The binder covers an exposed strand edge of a UspA domain-containing protein from Leptolyngbya, along with a largely hydrophobic surface formed by the neighboring helices and loops.

Target sequence: MFRRILVVLEDAPSQHCVFNTALRFARANQAQLCLVDLRTNPAAIAHSLAEMAIGLGIQVDISELSEKTEQALIRTARNWYADLIVIGHALHPTLSPILPCTVLIVQQEQEHTISMTMQLRPQVPDGAVRNRLERLLDLTPSS

Starting minibinder, 65 residues: MSKSKSKKRRIAIEFVVRDKDGKRHSFILFINPDSPNYDEAGKIIEAILEAYDVGEILYISISEV

Backbone model:
Amino acid sequence: MFRRILVVLEDAPSQHCVFNTALRFARANQAQLCLVDLRTNPAAIAHSLAEMAIGLGIQVDISELSEKTEQALIRTARNWYADLIVIGHALHPTLSPILPCTVLIVQQEQEHTISMTMQLRPQVPDGAVRNRLERLLDLTPSS
Amino acid sequence: MSKSKSKKRRIAIEFVVRDKDGKRHSFILFINPDSPNYDEAGKIIEAILEAYDVGEILYISISEV
Repeated sequence: MFRRILVVLEDAPSQHCVFNTALRFARANQAQLCLVDLRTNPAAIAHSLAEMAIGLGIQVDISELSEKTEQALIRTARNWYADLIVIGHALHPTLSPILPCTVLIVQQEQEHTISMTMQLRPQVPDGAVRNRLERLLDLTPSS
Repeated sequence: MSKSKSKKRRIAIEFVVRDKDGKRHSFILFINPDSPNYDEAGKIIEAILEAYDVGEILYISISEV
């Protein structure tokens, strides 16, 4: 049950995808956001993003780290009781192994796989989507 | 302290979806190895499908790292 989502803002092209994914998730699931700004520039962007989310009815906190370190981020996530952390691909190798909860890594849009992957004729039957999710629920070792 | 606790296997779920506009979005879900909850993983994926108005998962790969 993901109700407290910490979003890490970074100096990377993927930052808009990271925020948009977290925002879409929070809208769909009535979750709260905490924005943590690891960028080297001022936090004006974090406030603009928070205002956008607040305008959509999302409860948003902005956490100012005492220092922009991995340890400060971990403390913030724990103290805020984050149950999901959303980061970009550039941060994945460094942060995902040490973060204290489930991590969602967002990558930029992949245009090139369209030519390699056959165009699937999508149907949106509840059964097909649910079957894929049920397979994922069997990730634990067979017991 | 450098211990072999990093030897614990982790579950990474990579998935690619297509939204209503035909754009692809790629995600990796990295499950907490100390308290794995695979039901949560399914719920996150389902919520992303809803959030992006996705009709199709184009690719999914589950691995231990």

The binder's second strand pairs with the target's backbone at Val103, Ile105 and Gln107, while its helix lies against target residues including Phe2, Thr21 and Phe25. All structures and effects here are computed, and none is confirmed by experiment. Edits are always to the binder.

## Mutant 1: Ile28Phe, Tyr38Ile and Ile44Trp

The variant combining Ile28Phe, Tyr38Ile and Ile44Trp is predicted to bind far worse than the start and is dropped. Originally, binder Ile28 meets target Ile105 and Gln107, binder Tyr38 meets target Leu139, and binder Ile44 meets target Phe2 and Thr102. The mutant cannot be placed reliably. The new rings may crowd the interface, but no single edit can be blamed.

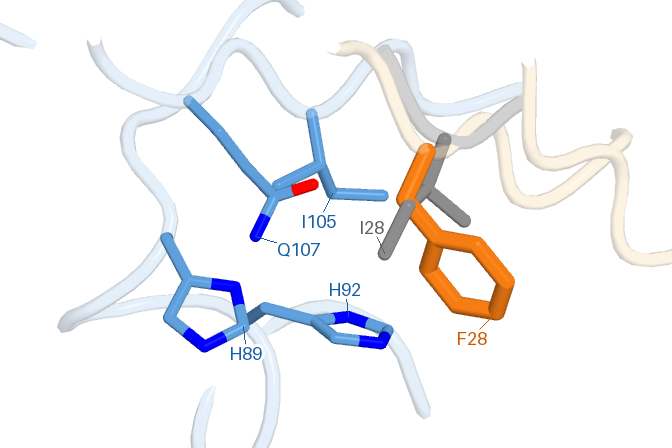
Ile28Phe laid onto the earlier pose, with the old side chain gray, the new one orange, and target His89, His92, Ile105 and Gln107 blue. The close-ups each come from a single predicted structure, whose polar contacts are dashed; only those that persist from model to model count as bonds in the text.

## Mutant 2: Gly42Ala

For this binder, Gly42Ala is predicted to be about neutral for binding, so the starting design stays. The pose shifts, but either residue at this helix position only grazes target Leu137.

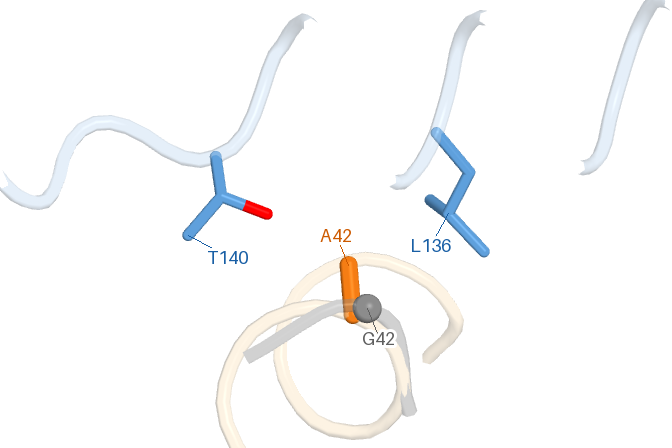
Gly42Ala near target Leu136 and Thr140, with the old binder laid onto the new pose.

## Mutant 3: Asp39Arg

In predicted binding, Asp39Arg makes the binder superior to the best design so far, and it is carried forward. The loop aspartate has no lasting target contact, whereas the longer arginine reaches target Pro141. The binder also repositions, bringing its Ile11 against target Leu136 and Leu137 and its Ile13 against target Leu133. This added hydrophobic packing may explain the gain.

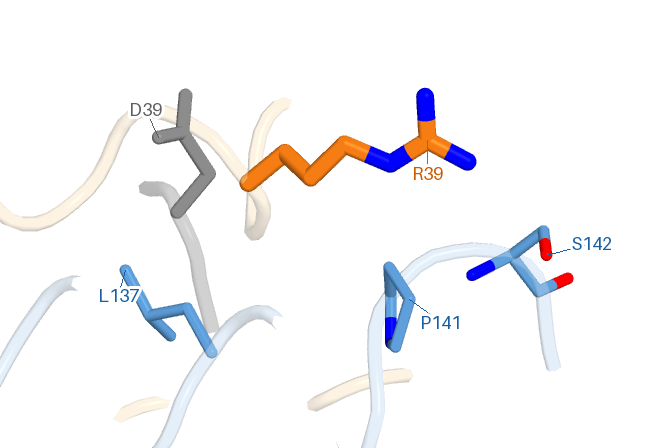
Asp39Arg with target Leu137, Pro141 and Ser142.

## Mutant 4: Asn32Trp

Between Asn32Trp and the best design so far, predicted binding favors the existing design. The loop asparagine hydrogen-bonds to the backbone of target Leu99 and rests against target Cys101. Bulky tryptophan keeps only the latter contact, and in the altered pose binder Ile11 leaves target Leu136 and Leu137.

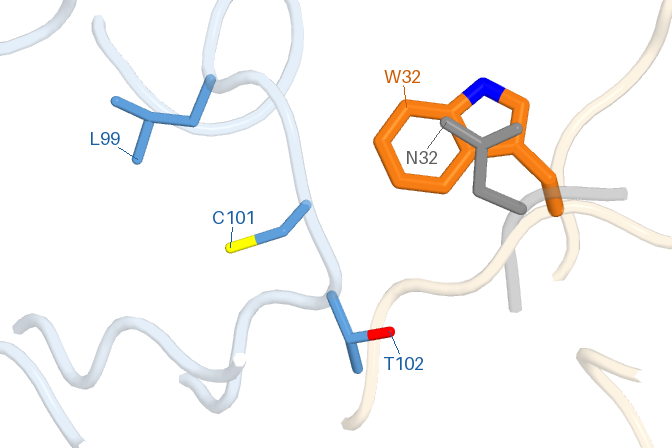
Asn32Trp near target Leu99, Cys101 and Thr102, with the old binder laid onto the new pose.

## Mutant 5: Ile28Leu

With Ile28Leu, the modelled association deteriorates, and the edit is discarded. Leucine preserves the backbone pairing and packing with target Ile105 and adds target His92. However, the binder moves, losing contacts with target Gln107, Leu133 and Leu136. Isoleucine branches close to the backbone, a shape that suits strands and may preserve the alignment.

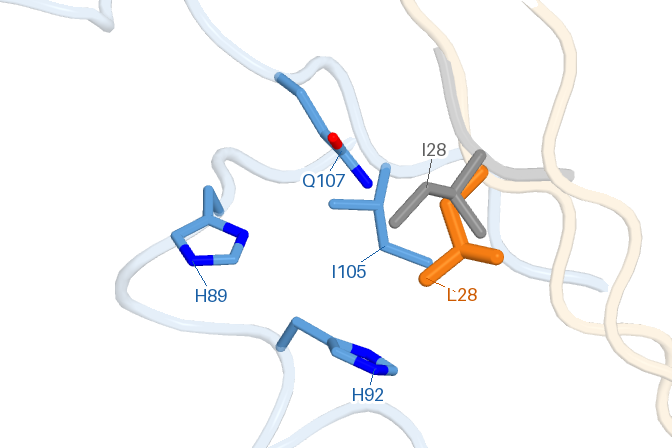
Ile28Leu with target His89, His92, Ile105 and Gln107.

## Mutant 6: Asn32Val

The Asn32Val variant is expected to bind worse and is dropped. Valine still touches target Cys101, but its side chain cannot hydrogen-bond to target Leu99. The pose changes, and binder Ile11 and Ile13 lose their leucine partners on the target. Since valine is small, bulk alone is unlikely to explain this position's sensitivity.

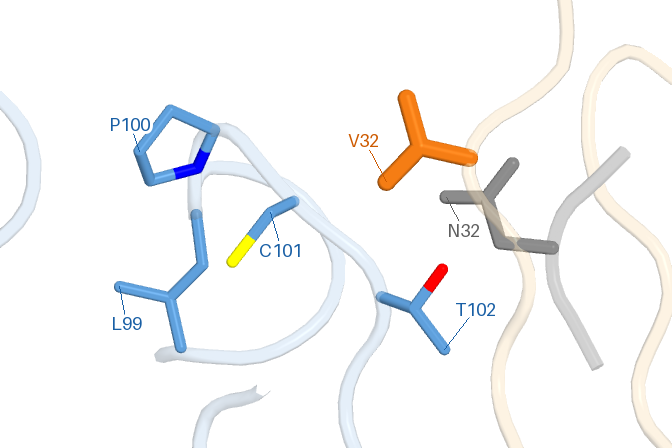
Asn32Val with target Leu99, Pro100, Cys101 and Thr102.

## Mutant 7: Ile44Val

For this binder, Ile44Val helps predicted binding and is carried forward. From the helix, isoleucine contacts target Phe2, Phe25, Leu84 and Thr102; in this model, valine retains only Phe2. Binder Tyr38 gains a hydrogen bond to the backbone of target Leu137, while binder Asn32 and Ser35 leave target Cys101. A smaller side chain may ease the fit, though the contacts do not clearly explain the gain.

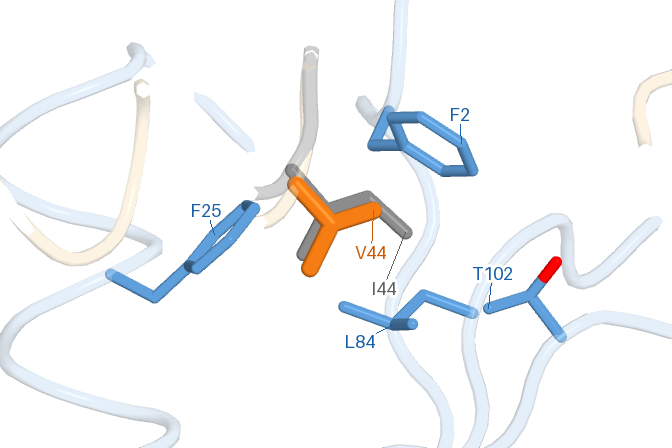
Ile44Val with target Phe2, Phe25, Leu84 and Thr102.

## Mutant 8: Asn32Lys

In computed binding, Asn32Lys is inferior to the best design so far and is set aside. Asparagine now only brushes target Leu99, whereas lysine contacts target Pro100 and Cys101 and hydrogen-bonds to the proline's backbone. The binder shifts: its Val44 gains target Phe25, but its Arg10 loses packing against target Pro97, and its Ile11 leaves target Leu136 and Leu137. Every replacement of binder Asn32 disturbs Ile11, suggesting that asparagine supports the overall placement.

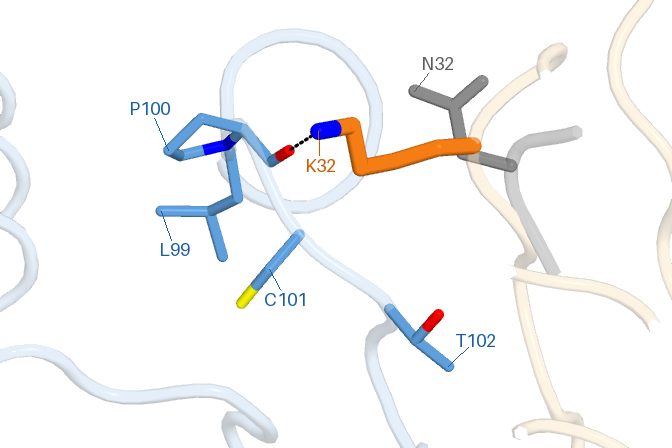
Asn32Lys with target Leu99, Pro100, Cys101 and Thr102.

## Mutant 9: Lys23Asn

Lys23Asn roughly ties with the best design so far in predicted binding and is not adopted. The strand lysine lies against target Glu109, while the shorter asparagine finds no consistent partner. That contact apparently contributes little.

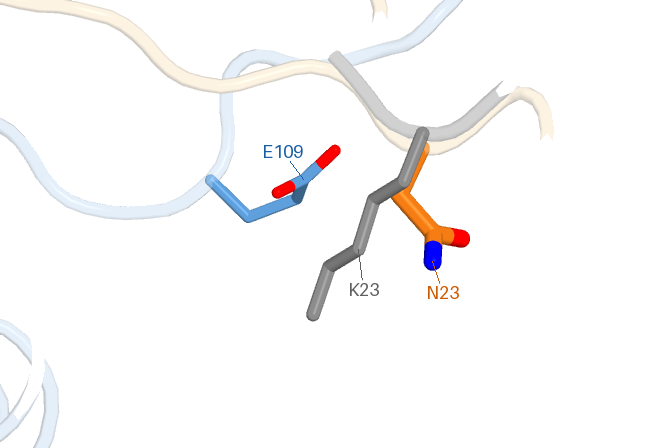
Lys23Asn with target Glu109.

## Mutant 10: Phe27Met

With Phe27Met, the predicted association weakens, so phenylalanine stays. Its ring projects from the pairing strand onto target Thr21, Leu104 and Val106; methionine keeps the latter two. Among other changes, binder Asp19 gains a salt bridge to target Arg24, and binder Tyr38 loses its hydrogen bond to target Leu137. A flexible chain probably fills this hydrophobic site less well than a ring.

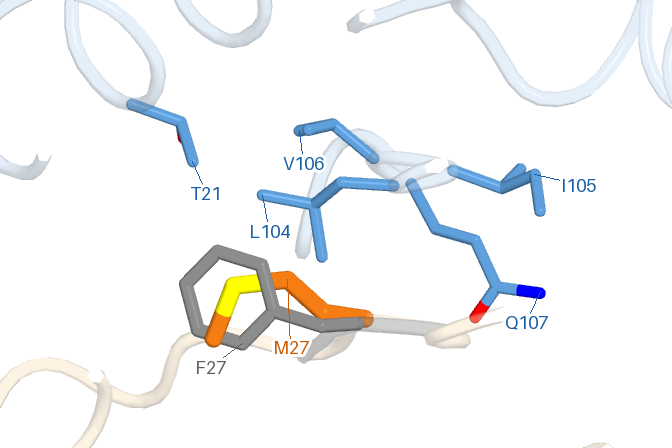
Phe27Met with target Thr21, Leu104, Ile105, Val106 and Gln107.

## Mutant 11: Phe27Ile

The Phe27Ile variant is predicted to bind far worse and is dropped. Of the ring's partners, isoleucine reaches only target Leu104. Contacts along the binder's helix rearrange, and binder Ile13 loses target Leu133. Together with the methionine result, this suggests that the site requires reach and shape as well as hydrophobicity.

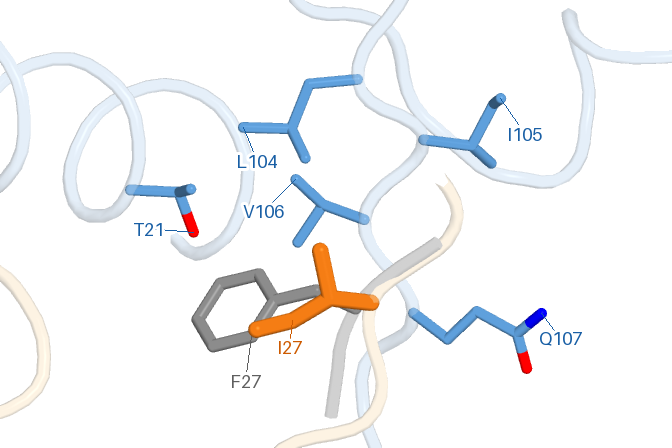
Phe27Ile with target Thr21, Leu104, Ile105, Val106 and Gln107.

## Mutant 12: Ser26Ala, Lys43Asp and Tyr52Phe

For this binder, Ser26Ala, Lys43Asp and Tyr52Phe together help predicted binding, and all are carried forward. Alanine keeps the strand pairing with target Gln107 but trades serine's side-chain hydrogen bond for packing. In the helix, lysine rests on target Phe2, whereas aspartate only skims target Phe2 and Arg130. Phenylalanine gives up tyrosine's hydrogen bond to target Thr21 while staying against target Thr21 and Arg24. The hydroxyls appear dispensable in this combination, but no edit can take individual credit.

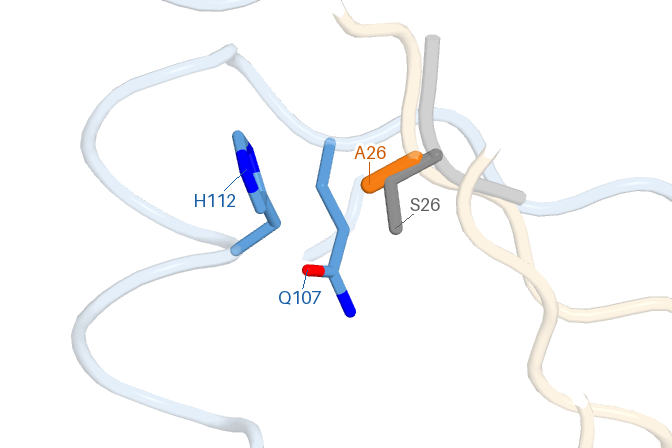
Ser26Ala with target Gln107 and His112.

## Mutant 13: Tyr38Arg

In modelled binding, Tyr38Arg falls behind the best design so far and is discarded. The loop tyrosine lies against target Leu137, which arginine hardly contacts. Binder Ser35 and Val44 also lose target Cys101 and Leu84, respectively. An aromatic ring presumably suits the neighboring leucine better than a charged group.

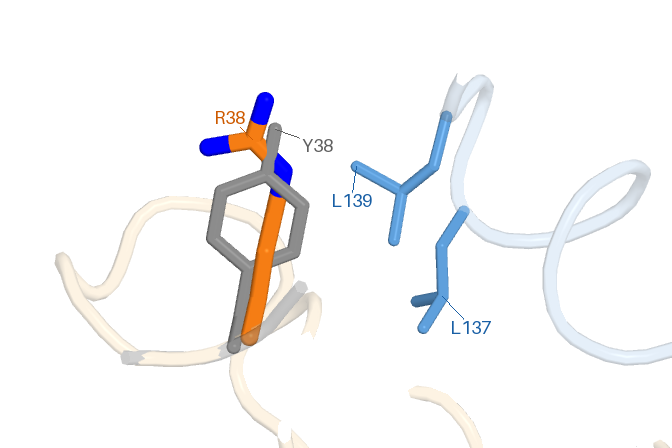
Tyr38Arg with target Leu137 and Leu139.

## Mutant 14: Arg10Leu

Between Arg10Leu and the best design so far, the existing design holds a large predicted binding advantage. From the first strand, arginine lies against target Pro97 and hydrogen-bonds to its backbone. Leucine cannot make that bond and meets target Leu99 instead. The repositioned binder gains loop hydrogen bonds, but its Ile11 leaves target Leu136 and Leu137, and its Phe30 leaves target Ser96. Arginine may therefore anchor the pose.

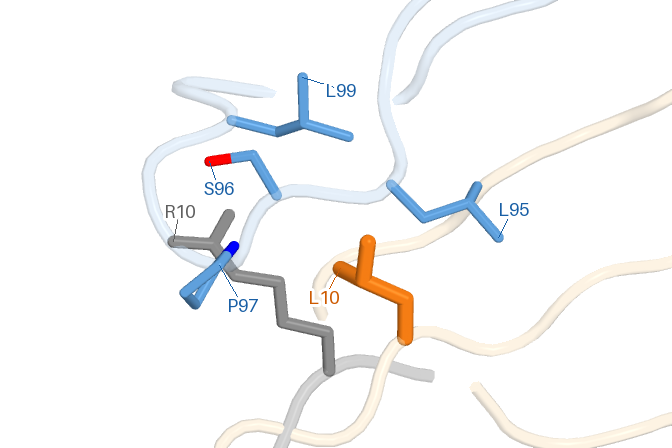
Arg10Leu with target Leu95, Ser96, Pro97 and Leu99.

## Mutant 15: Leu49Asn

With Leu49Asn, the computed association deteriorates sharply, so leucine stays. Neither residue has a persistent target contact, yet binder Val44 loses target Leu84 and binder Ile48 loses target Leu104. The effect is probably indirect: polar asparagine, a poor helix former, may unsettle the helix that presents these side chains.

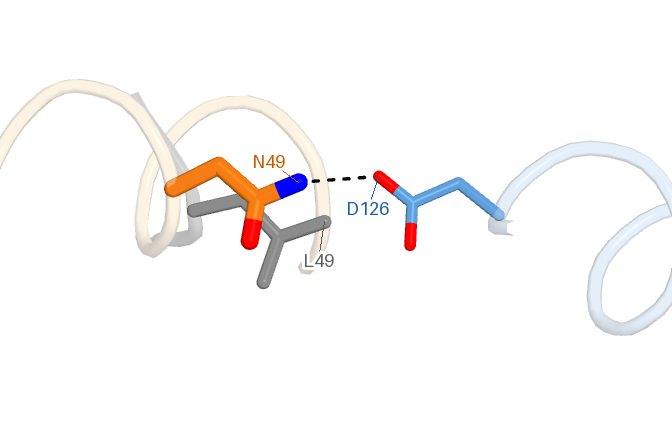
Leu49Asn with target Asp126.

## Mutant 16: Lys23Arg

The Lys23Arg variant brings no clear gain or loss in predicted binding, and lysine stays. Arginine turns the contact with target Glu109 into a salt bridge. Such charge pairs often add little when exposed to water, which would also fit the asparagine result.

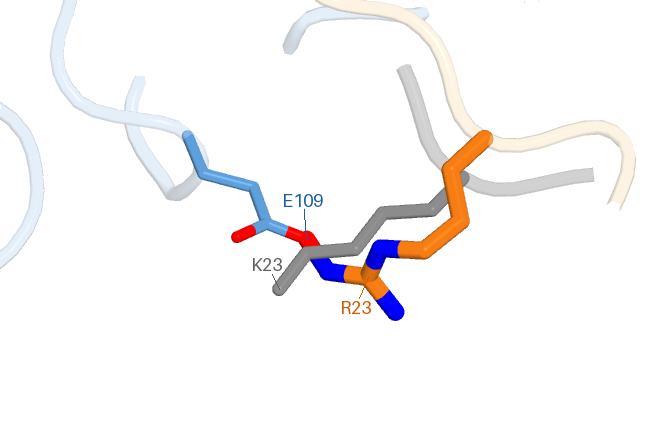
Lys23Arg with target Glu109.

## What this target wants

The best design overall is mutant 12, carrying Ser26Ala, Asp39Arg, Lys43Asp, Ile44Val and Tyr52Phe. It is predicted to bind far better than the start, with a confidently modelled interface.

Final sequence: MSKSKSKKRRIAIEFVVRDKDGKRHAFILFINPDSPNYREAGDVIEAILEAFDVGEILYISISEV

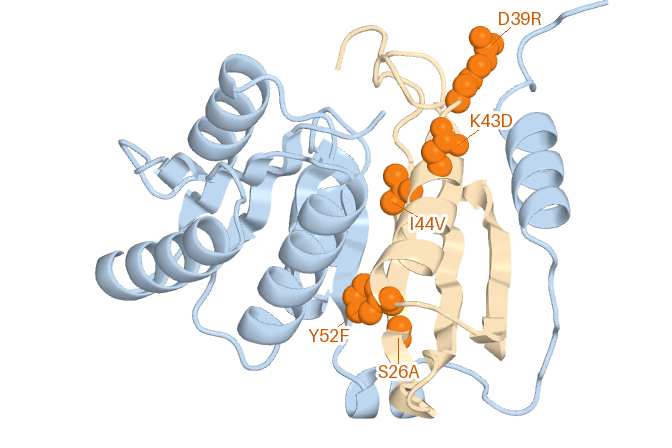
The final complex, with the target pale blue, the binder pale orange, and side chains that differ from the start as orange spheres.

The predictions favor a binder strand whose Ala26, Ile28 and Phe30 pair with the target's strand edge, with an aromatic ring at binder position 27 and isoleucine over leucine at 28. On the binder's helix, compact Val44, Ile48 and Phe52 cover the surface around target Phe2, Thr21 and Phe25, probably supported by binder Leu49. Binder Ile11, Ile13 and Tyr38 supply nonpolar surfaces for target Leu133, Leu136 and Leu137.

Among polar binder residues, the predictions favor Arg10 and Asn32, which can hydrogen-bond to the target's backbone, and arginine over aspartate at 39, while position 23 tolerates both replacements tried. They disfavor removing the binder's ring at 27, placing arginine at 38 or asparagine at 49, and accepting new local contacts at the cost of pulling the first strand off the target's leucine patch.